# Side-chain choices in a nanobody against a Hemophilus-specific protein

The target is a Hemophilus-specific protein from Pasteurellaceae, or possibly one domain of it.

Target sequence: MSNYVKTELSEQFRIVAVEFDLEDNRIFELGERINAEYEVAYMNGYNWAAFLRAYLSIYRPSLLELLEEDPEAECYYVTYPLSEKSKEKARELKNIIVYLVENEDEILNFIGEHIDNIEWD

Starting nanobody (VHH): QVQLQESGGGLVQPGGSLRLSCAASGFTSGLRIWSWVRQAPGEGREWVSDILTIGDRIYYADSVKGRFTIARDNVKNTLYLLMDSLKSDDTAVYYCARSRSLTPRLGSPDYWGQGTQVTVSS

Co-folded model of the target and the binder:
């Protein structure tokens, strides 16, 4: 079950949001394994935002356009202004997060290759 | 847990102004929305205004649009409601609320203050 990441649409605020819940046990344990390999990668929401920003800048830079970030220690949270295009971007971002969670080696390899270029918080 | 404390209510004549404040303390993780919700005696809740913290996006109910202004101070962790041109129909207890969901009107806010009374009477 990939219920640790969700999208939410708000017509009232004209946004679509992606929320990645870092308190899910699977995600917390993943963060601990990443931190065991890379001391700087505490993998709170600020670290996940830093990692995802770097990852997307290389593999899917269009997903960073008009993206606003509001991470917290327990949560990666981002929004786009609402449009048909941004609904698709939000779904793509959710799917990328699920893919990365399920393919931990890709996370570890990316961090290893880009550790000096990730702006860790 | 989050604690919310409203202040600034009182008795005012029609046409007058009041400024409400809501100070938040405690852990606010995941709370995306600040709201002002009012309830007059014997009536249901009316959602007066909402502000989404990311991007400072604002919504006003039609009944207060143009007369009320919501604002927040992220440094002081405080929400404000500036009420101008007050009418007798604005008489209510005003509550500050915080919500995780972007659709607080379909669900209940996660945290409520105790409320502050606003009375508009001659």
């Amino acid at each position: 079950m990939s219920n640790y990441v969700k999208t939410e649409l708000s017509e009232q605020f004209r946004i679509v949001a992606v929320e990645f819940d870092l308190e899910d046990n699977r995600i917390f344990e993943l963060g601990e394994r990443i931190n065991a390999e890379y001391e700087v990668a505490y993998m709170n929401g600020y670290n996940w935002a830093a990692f995802l920003r770097a990852y997307l800048s290389i593999y899917r830079p269009s997903l960073l356009e008009l993206l606003e970030e509001d991470p917290e220690a327990e949560c990666y949270y981002v929004t786009y202004p609402l449009s048909e295009k941004s609904k698709e971007k939000a779904r793509e971002l959710k799917n990328i997060i699920v893919y990365l969670v399920e393919n931990e080696d890709e996370i570890l390899n990316f961090i290893g290759e880009h550790i000096d270029n990730i702006e860790w918080d | 847990q989050v604690q919310l404390q409203e202040s600034g209510g009182g008795l005012v004549q029609p046409g007058g102004s009041l400024r409400l404040s809501c100070a938040a303390s405690g852990f606010t993780s995941g709370l995306r929305i600040w709201s002002w919700v009012r309830q007059a005696p014997g009536e249901g809740r009316e959602w007066v205004s909402d502000i989404l913290t990311i991007g400072d996006r604002i919504y006003y109910a039609d009944s207060v649009k143009g007369r009320f202004t919501i604002a927040r101070d992220n440094v002081k962790n405080t929400l404000y409601l500036l009420m101008d041109s007050l009418k007798s129909d604005d008489t209510a207890v005003y509550y500050c609320a915080r919500s995780r969901s972007l659709t607080p009107r379909l669900g209940s806010p996660d945290y409520w203050g105790q409320g502050t009374q606003v009375t508009v009477s001659s």

The site is strongly acidic. The target's strands carry Glu8, Glu19 and Asp21 alongside Ile15 and Tyr77, while its loops supply Gln12, Phe13, Glu23, Glu68, Asp70, Glu72 and Glu74. Numbering is sequential along each chain and follows no antibody scheme.

All structures and outcomes here are computed, and none has been measured. Each mutant is compared with the parent sequence, meaning the best design up to that point.

## 1. Gly55Ala

Problem: Gly55 in the binder's CDR2 only grazes target Glu68. How would a mutant differing only by Gly55Ala compare in affinity?

Solution: Predicted affinity is comparable, so the parent sequence stays. The added methyl group finds no new partner. Elsewhere, binder Arg105 gains a hydrogen bond to target Gln12, while binder Arg57 loses its salt bridge to Glu68.

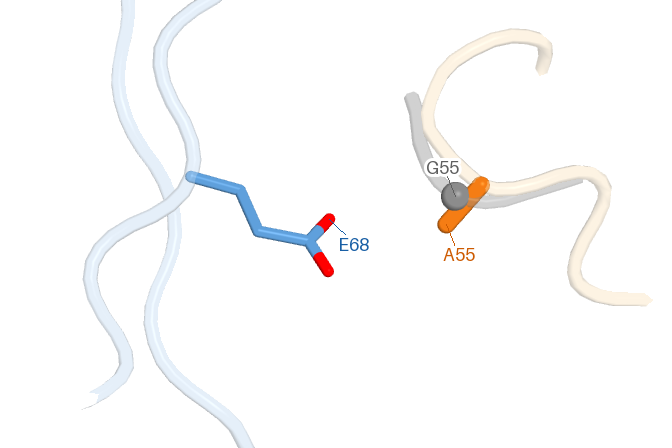
Gly55Ala beside target Glu68, with the old side chain gray, the new one orange and target residues blue. Each close-up shows one of several predicted models, with close polar atoms joined by dashes; some don't hold up in repeat predictions, and the text doesn't count them.

## 2. Thr103Asn

Problem: Thr103 in CDR3 makes scant contact with target Glu8 and Leu9. Does Thr103Asn leave affinity intact?

Solution: Predicted affinity actually increases, and this mutant becomes the parent sequence. Asn103 hydrogen-bonds to Glu8 and the backbone of Leu9. Its amide probably reaches partners that the shorter threonine cannot.

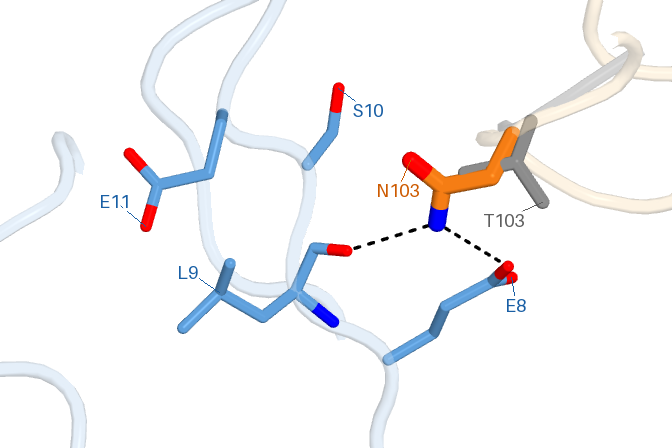
Thr103Asn with target Glu8, Leu9, Ser10 and Glu11.

## 3. Ser29Asn

Problem: Ser29 in CDR1 hydrogen-bonds to target Glu72 and Glu74. Does Ser29Asn strengthen or weaken the complex?

Solution: It is predicted to do neither, and serine stays. Asparagine keeps the bond to Glu74 but merely rests against Glu72, while binder Arg32 gains a salt bridge to target Asp70. These changes may offset each other.

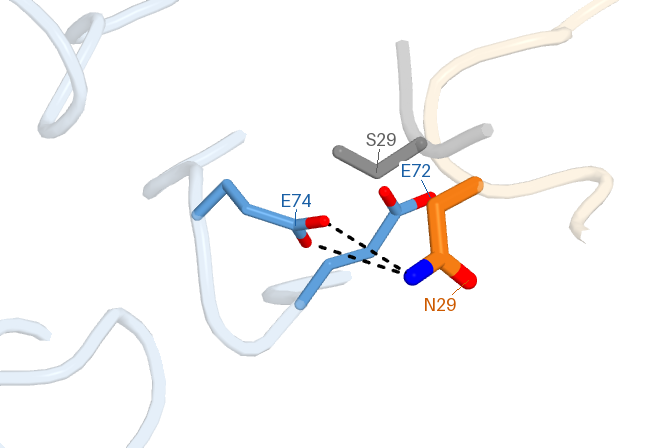
Ser29Asn with target Glu72 and Glu74.

## 4. Arg57Trp

Problem: Arg57 in CDR2 lies against target Phe13 and Ile15. Imagine the parent sequence with Arg57Trp: how would affinity compare?

Solution: Predicted affinity is far lower, so arginine stays. No reliable binding pose emerges. A rigid indole may not fit where the flexible arginine lies, and it offers no positive charge to nearby target Glu68.

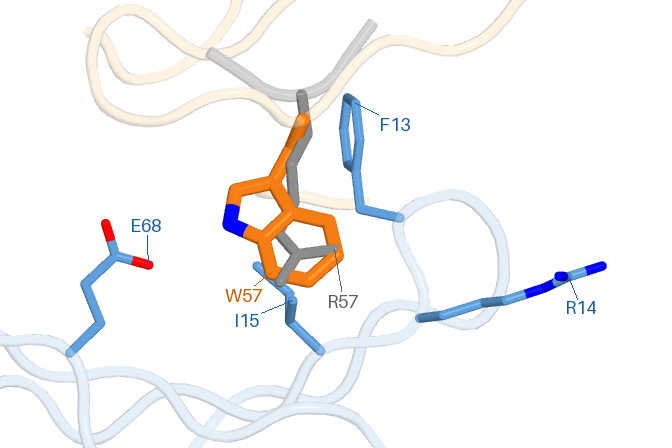
Arg57Trp with target Phe13, Arg14, Ile15 and Glu68.

## 5. Leu102Arg

Problem: Leu102 in CDR3 nestles against target Glu8, Ser10 and Ile15, and its backbone hydrogen-bonds to Glu8. Does affinity survive Leu102Arg?

Solution: No, predicted affinity drops sharply, and leucine is kept. The binder cannot be placed with confidence. Despite the site's acidity, this partly nonpolar spot seems unsuited to a long, charged side chain.

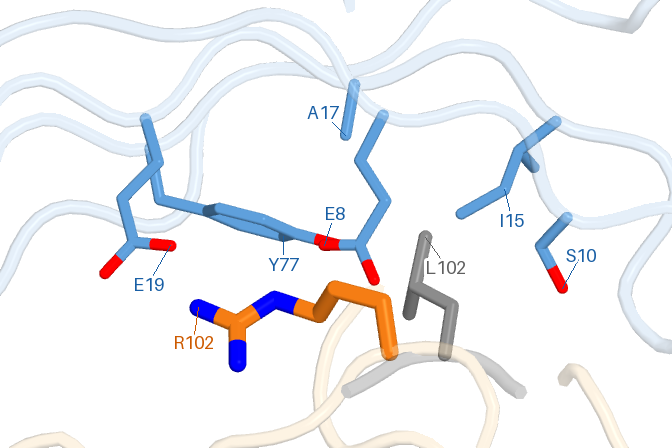
Leu102Arg with target Glu8, Ser10, Ile15 and Tyr77.

## 6. Gly30Asp/Arg57Tyr

Problem: The backbone of Gly30 in CDR1 hydrogen-bonds to target Glu72, and binder Arg57 contacts target Phe13 and Ile15. Does Gly30Asp/Arg57Tyr strengthen or weaken the complex?

Solution: It greatly weakens the modelled complex, and neither substitution is kept. The pose is uncertain. Aspartate may repel the acidic surface, and tyrosine may share tryptophan's difficulty at position 57, but their effects cannot be separated.

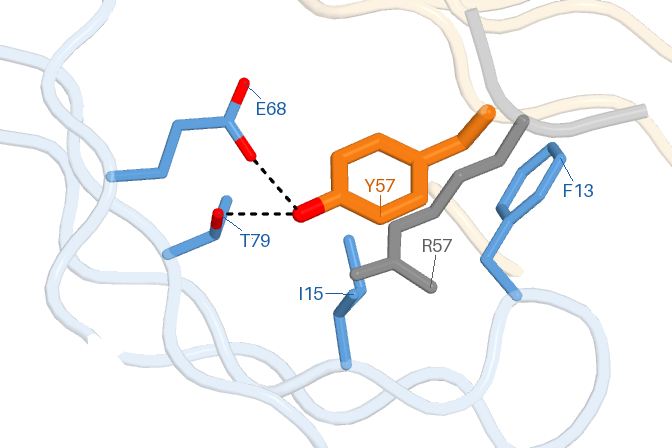
Arg57Tyr with target Phe13, Ile15, Glu68 and Thr79.

## 7. Ile54Ser/Leu102Arg

Problem: Ile54 in CDR2 sits against target Glu68, Asp70, Tyr77 and Thr79, while binder Leu102 meets target Glu8, Ser10 and Ile15. How would affinity compare after Ile54Ser/Leu102Arg?

Solution: It is predicted to be far lower, so the parent sequence stands. There is no dependable pose. Leu102Arg alone causes a large loss, leaving the effect of Ile54Ser unknown.

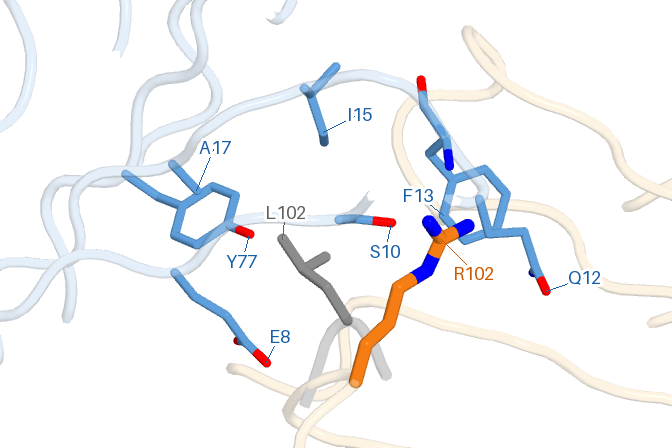
Leu102Arg laid onto the earlier design's pose, with target Glu8, Ser10, Phe13 and Ile15.

## 8. Asp50Ile/Leu102Arg

Problem: Asp50 in CDR2 hydrogen-bonds to target Gln12, and binder Leu102 touches target Glu8, Ser10 and Ile15. Does Asp50Ile/Leu102Arg leave affinity intact?

Solution: No, computed affinity falls steeply, and the pair is set aside without a trustworthy pose. An isoleucine side chain cannot hydrogen-bond to Gln12, but Leu102Arg could explain the result by itself.

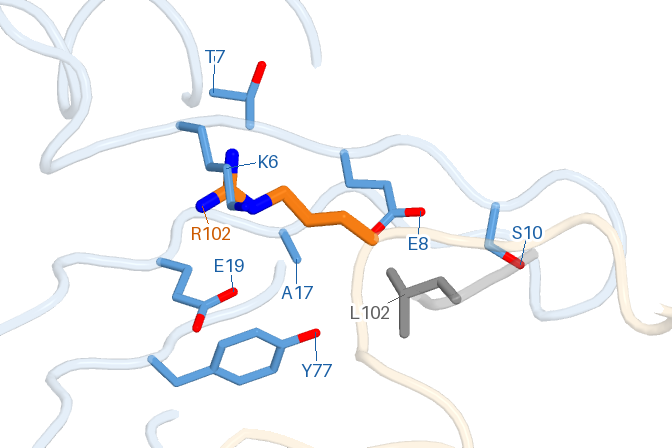
Leu102Arg laid onto the earlier design's pose, with target Lys6, Glu8, Ser10 and Glu19.

## 9. Ile54Leu

Problem: Binder Ile54 contacts target Glu68, Asp70, Tyr77 and Thr79. Does Ile54Leu tighten or loosen the complex?

Solution: Neither, by prediction, so isoleucine remains. Leucine keeps these contacts except Tyr77, and binder Arg57 loses touch with target Ile15. A similarly sized aliphatic group apparently serves about as well.

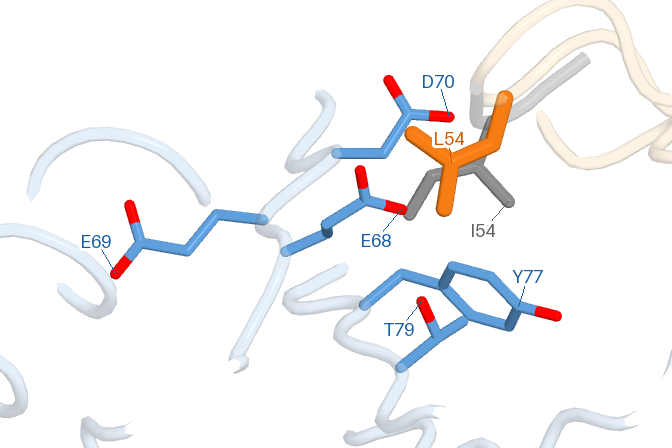
Ile54Leu with target Glu68, Asp70, Tyr77 and Thr79.

## 10. Arg32Phe

Problem: Arg32 in CDR1 forms salt bridges with target Glu19 and Glu72 and leans on Tyr77. How would an Arg32Phe mutant compare in affinity?

Solution: Its expected affinity is far lower, and arginine is retained. No convincing pose is found. Phenylalanine might still touch Tyr77, but it cannot pair with the glutamates, which is the likely cost.

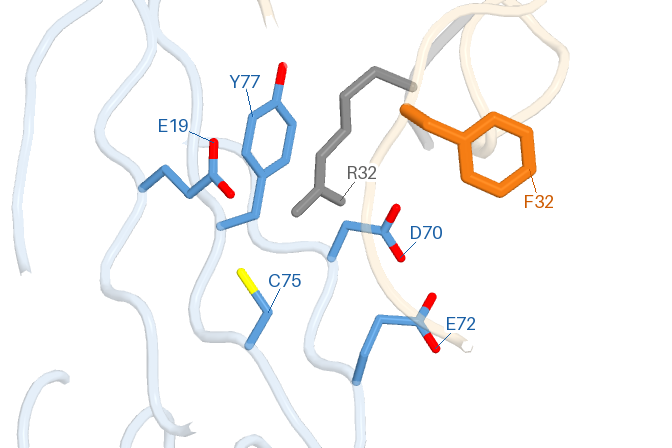
Arg32Phe with target Glu19, Asp70, Glu72 and Tyr77.

## 11. Asn103Ser

Problem: Binder Asn103 hydrogen-bonds to target Glu8 and the Leu9 backbone. Does Asn103Ser preserve affinity?

Solution: No, predicted affinity drops, so asparagine stays. Serine only brushes those residues, as threonine does. Both results suggest that a short hydroxyl side chain lacks the reach needed here.

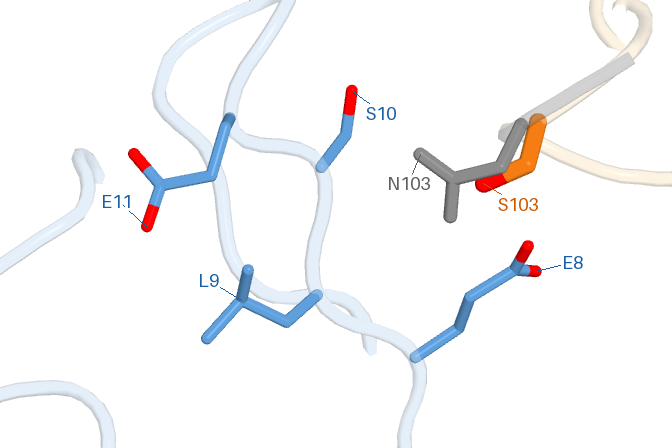
Asn103Ser with target Glu8, Leu9, Ser10 and Glu11.

## 12. Gly30Lys/Leu52Ala

Problem: Binder Gly30 bonds through its backbone to target Glu72, and Leu52 in CDR2 rests on target Phe13 and Ile15. Does Gly30Lys/Leu52Ala strengthen or weaken the complex?

Solution: It strengthens the modelled complex, and both substitutions enter the parent sequence. Lys30 keeps the backbone hydrogen bond, adds salt bridges to target Asp21 and Glu23, and lies against Glu74 and Cys75. Ala52 retains only the Phe13 contact, and binder Leu102 gains a backbone hydrogen bond to target Ser10. The new charge pairing is a plausible cause, but neither substitution is tested alone.

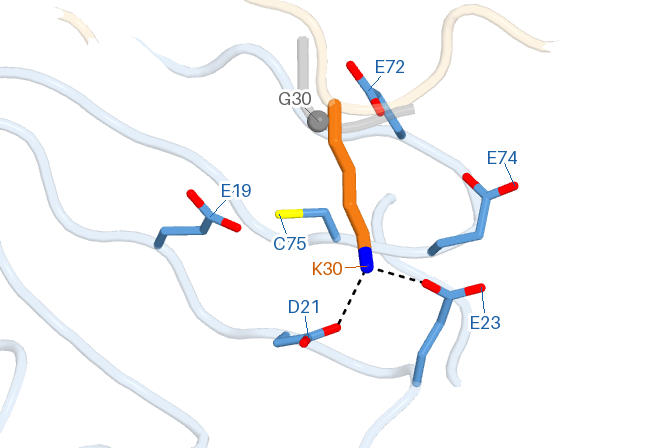
Gly30Lys with target Asp21, Glu23, Glu72, Glu74 and Cys75.

## 13. Ile58Thr

Problem: Ile58 in CDR2 hardly reaches target Phe13. Imagine a mutant differing only by Ile58Thr: how would its affinity compare?

Solution: Predicted affinity is higher, and the substitution is carried forward. The smaller, more polar threonine is just as peripheral, so the contacts do not explain the gain.

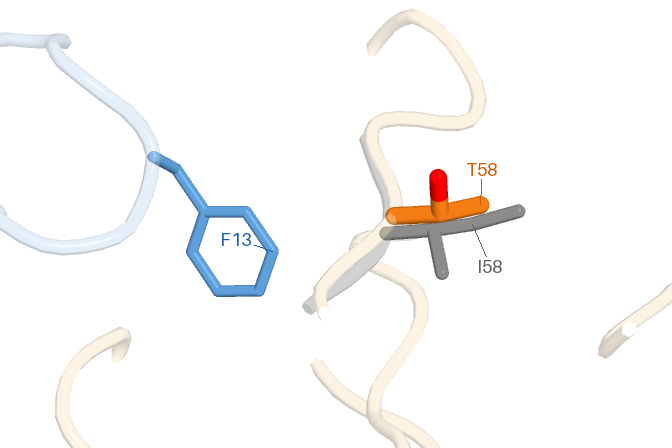
Ile58Thr with target Phe13.

## 14. Ile33Val

Problem: Ile33 in CDR1 presses against target Phe13. Does Ile33Val leave affinity unchanged?

Solution: No, predicted affinity rises, and valine joins the parent sequence. It still meets Phe13. Binder Asn103 gains contact with target Ser10, while binder Gly55 loses a backbone hydrogen bond to target Glu68. The smaller side chain may let the loops settle differently, though the contacts give no clear reason.

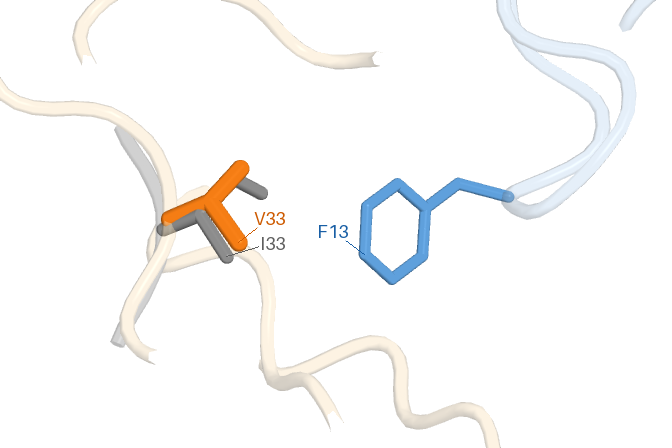
Ile33Val with target Phe13.

## 15. Ile51Val

Problem: Ile51 in CDR2 only skims target Phe13. Does Ile51Val strengthen or weaken the complex?

Solution: It does neither in the prediction, and isoleucine stays. Valine has equally little contact, so the lost carbon probably matters little to the interface.

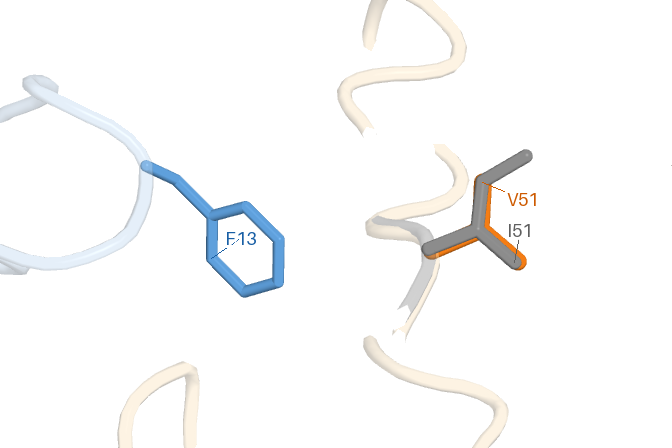
Ile51Val with target Phe13.

## 16. Leu102Met

Problem: Binder Leu102 fits against target Glu8, Ser10 and Ile15, with backbone hydrogen bonds to Glu8 and Ser10. How would affinity compare after Leu102Met?

Solution: Computed affinity is lower, so leucine remains. Methionine keeps the backbone bonds and the Ile15 contact but trades packing against Glu8 and Ser10 for target Phe13. Binder Gly55 regains its bond to target Glu68. Branched leucine seems to fill this spot better than the longer methionine or arginine.

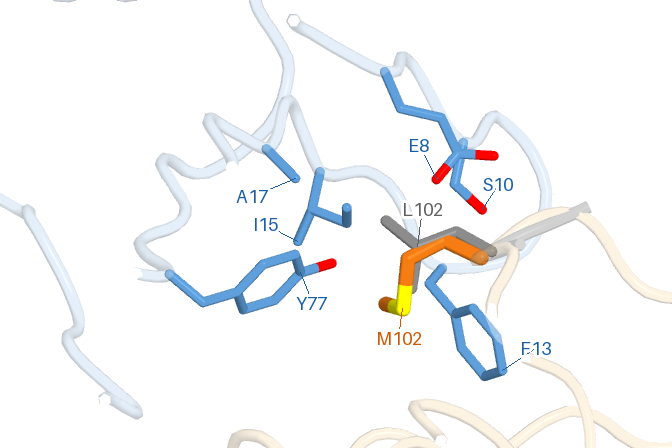
Leu102Met with target Glu8, Ser10, Phe13 and Ile15.

## 17. Arg32Tyr

Problem: Binder Arg32 still pairs with target Glu19 and Glu72 and touches Tyr77. Does Arg32Tyr leave affinity intact?

Solution: No, predicted affinity drops greatly, and arginine stays. The mutant has no reliable pose. As with phenylalanine, a neutral ring apparently cannot replace the positive charge, even with a hydroxyl added.

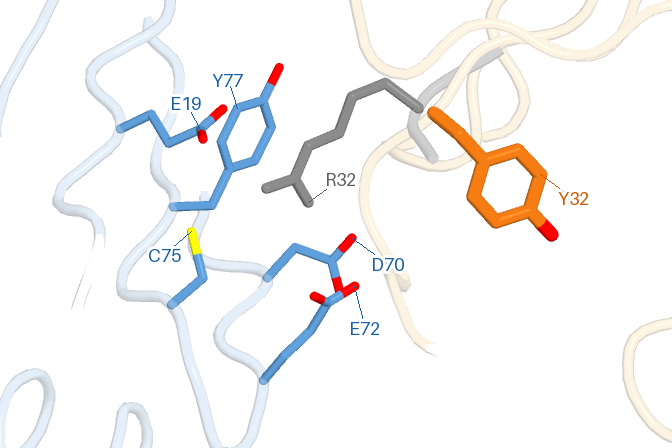
Arg32Tyr laid onto the earlier design's pose, with target Glu19, Asp70, Glu72 and Tyr77.

## What does this target want from a binder?

The best design is mutant 14, which carries Gly30Lys/Ile33Val/Leu52Ala/Ile58Thr/Thr103Asn. It is predicted to bind far better than the start, with a confidently modelled interface.

Final sequence: QVQLQESGGGLVQPGGSLRLSCAASGFTSKLRVWSWVRQAPGEGREWVSDIATIGDRTYYADSVKGRFTIARDNVKNTLYLLMDSLKSDDTAVYYCARSRSLNPRLGSPDYWGQGTQVTVSS

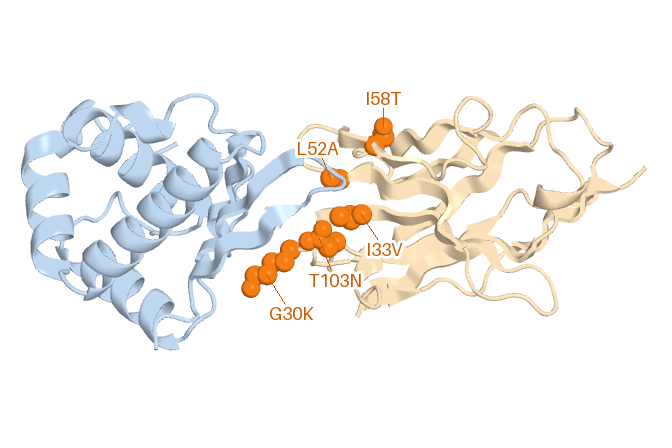
The whole final complex, with the target pale blue, the binder pale orange and side chains that differ from the start as orange spheres.

The predictions favor long, positive side chains where CDR1 meets the target's carboxylates: Arg32 for Glu19 and Glu72, and Lys30 for Asp21 and Glu23, although lysine's benefit is seen only together with binder Ala52. Around target Phe13, they favor the binder's compact Val33 and Ala52 beside flexible Arg57. Binder position 54 accepts isoleucine or leucine, and Thr58 is preferred for unclear reasons.

In CDR3, they favor branched, nonpolar Leu102 against target Ile15 and an Asn103 amide that reaches target Glu8 and Leu9. Further hydrogen bonds join binder Ser29 to target Glu72 and Glu74, binder Ser101 to target Glu8, and binder Asp50 and Arg105 to target Gln12.

In the binder, the predictions argue against aromatic rings at 32, tryptophan at 57, short hydroxyl side chains at 103, and methionine or especially arginine at 102. Even on this acidic target, the modelled value of a positive charge depends on where it sits.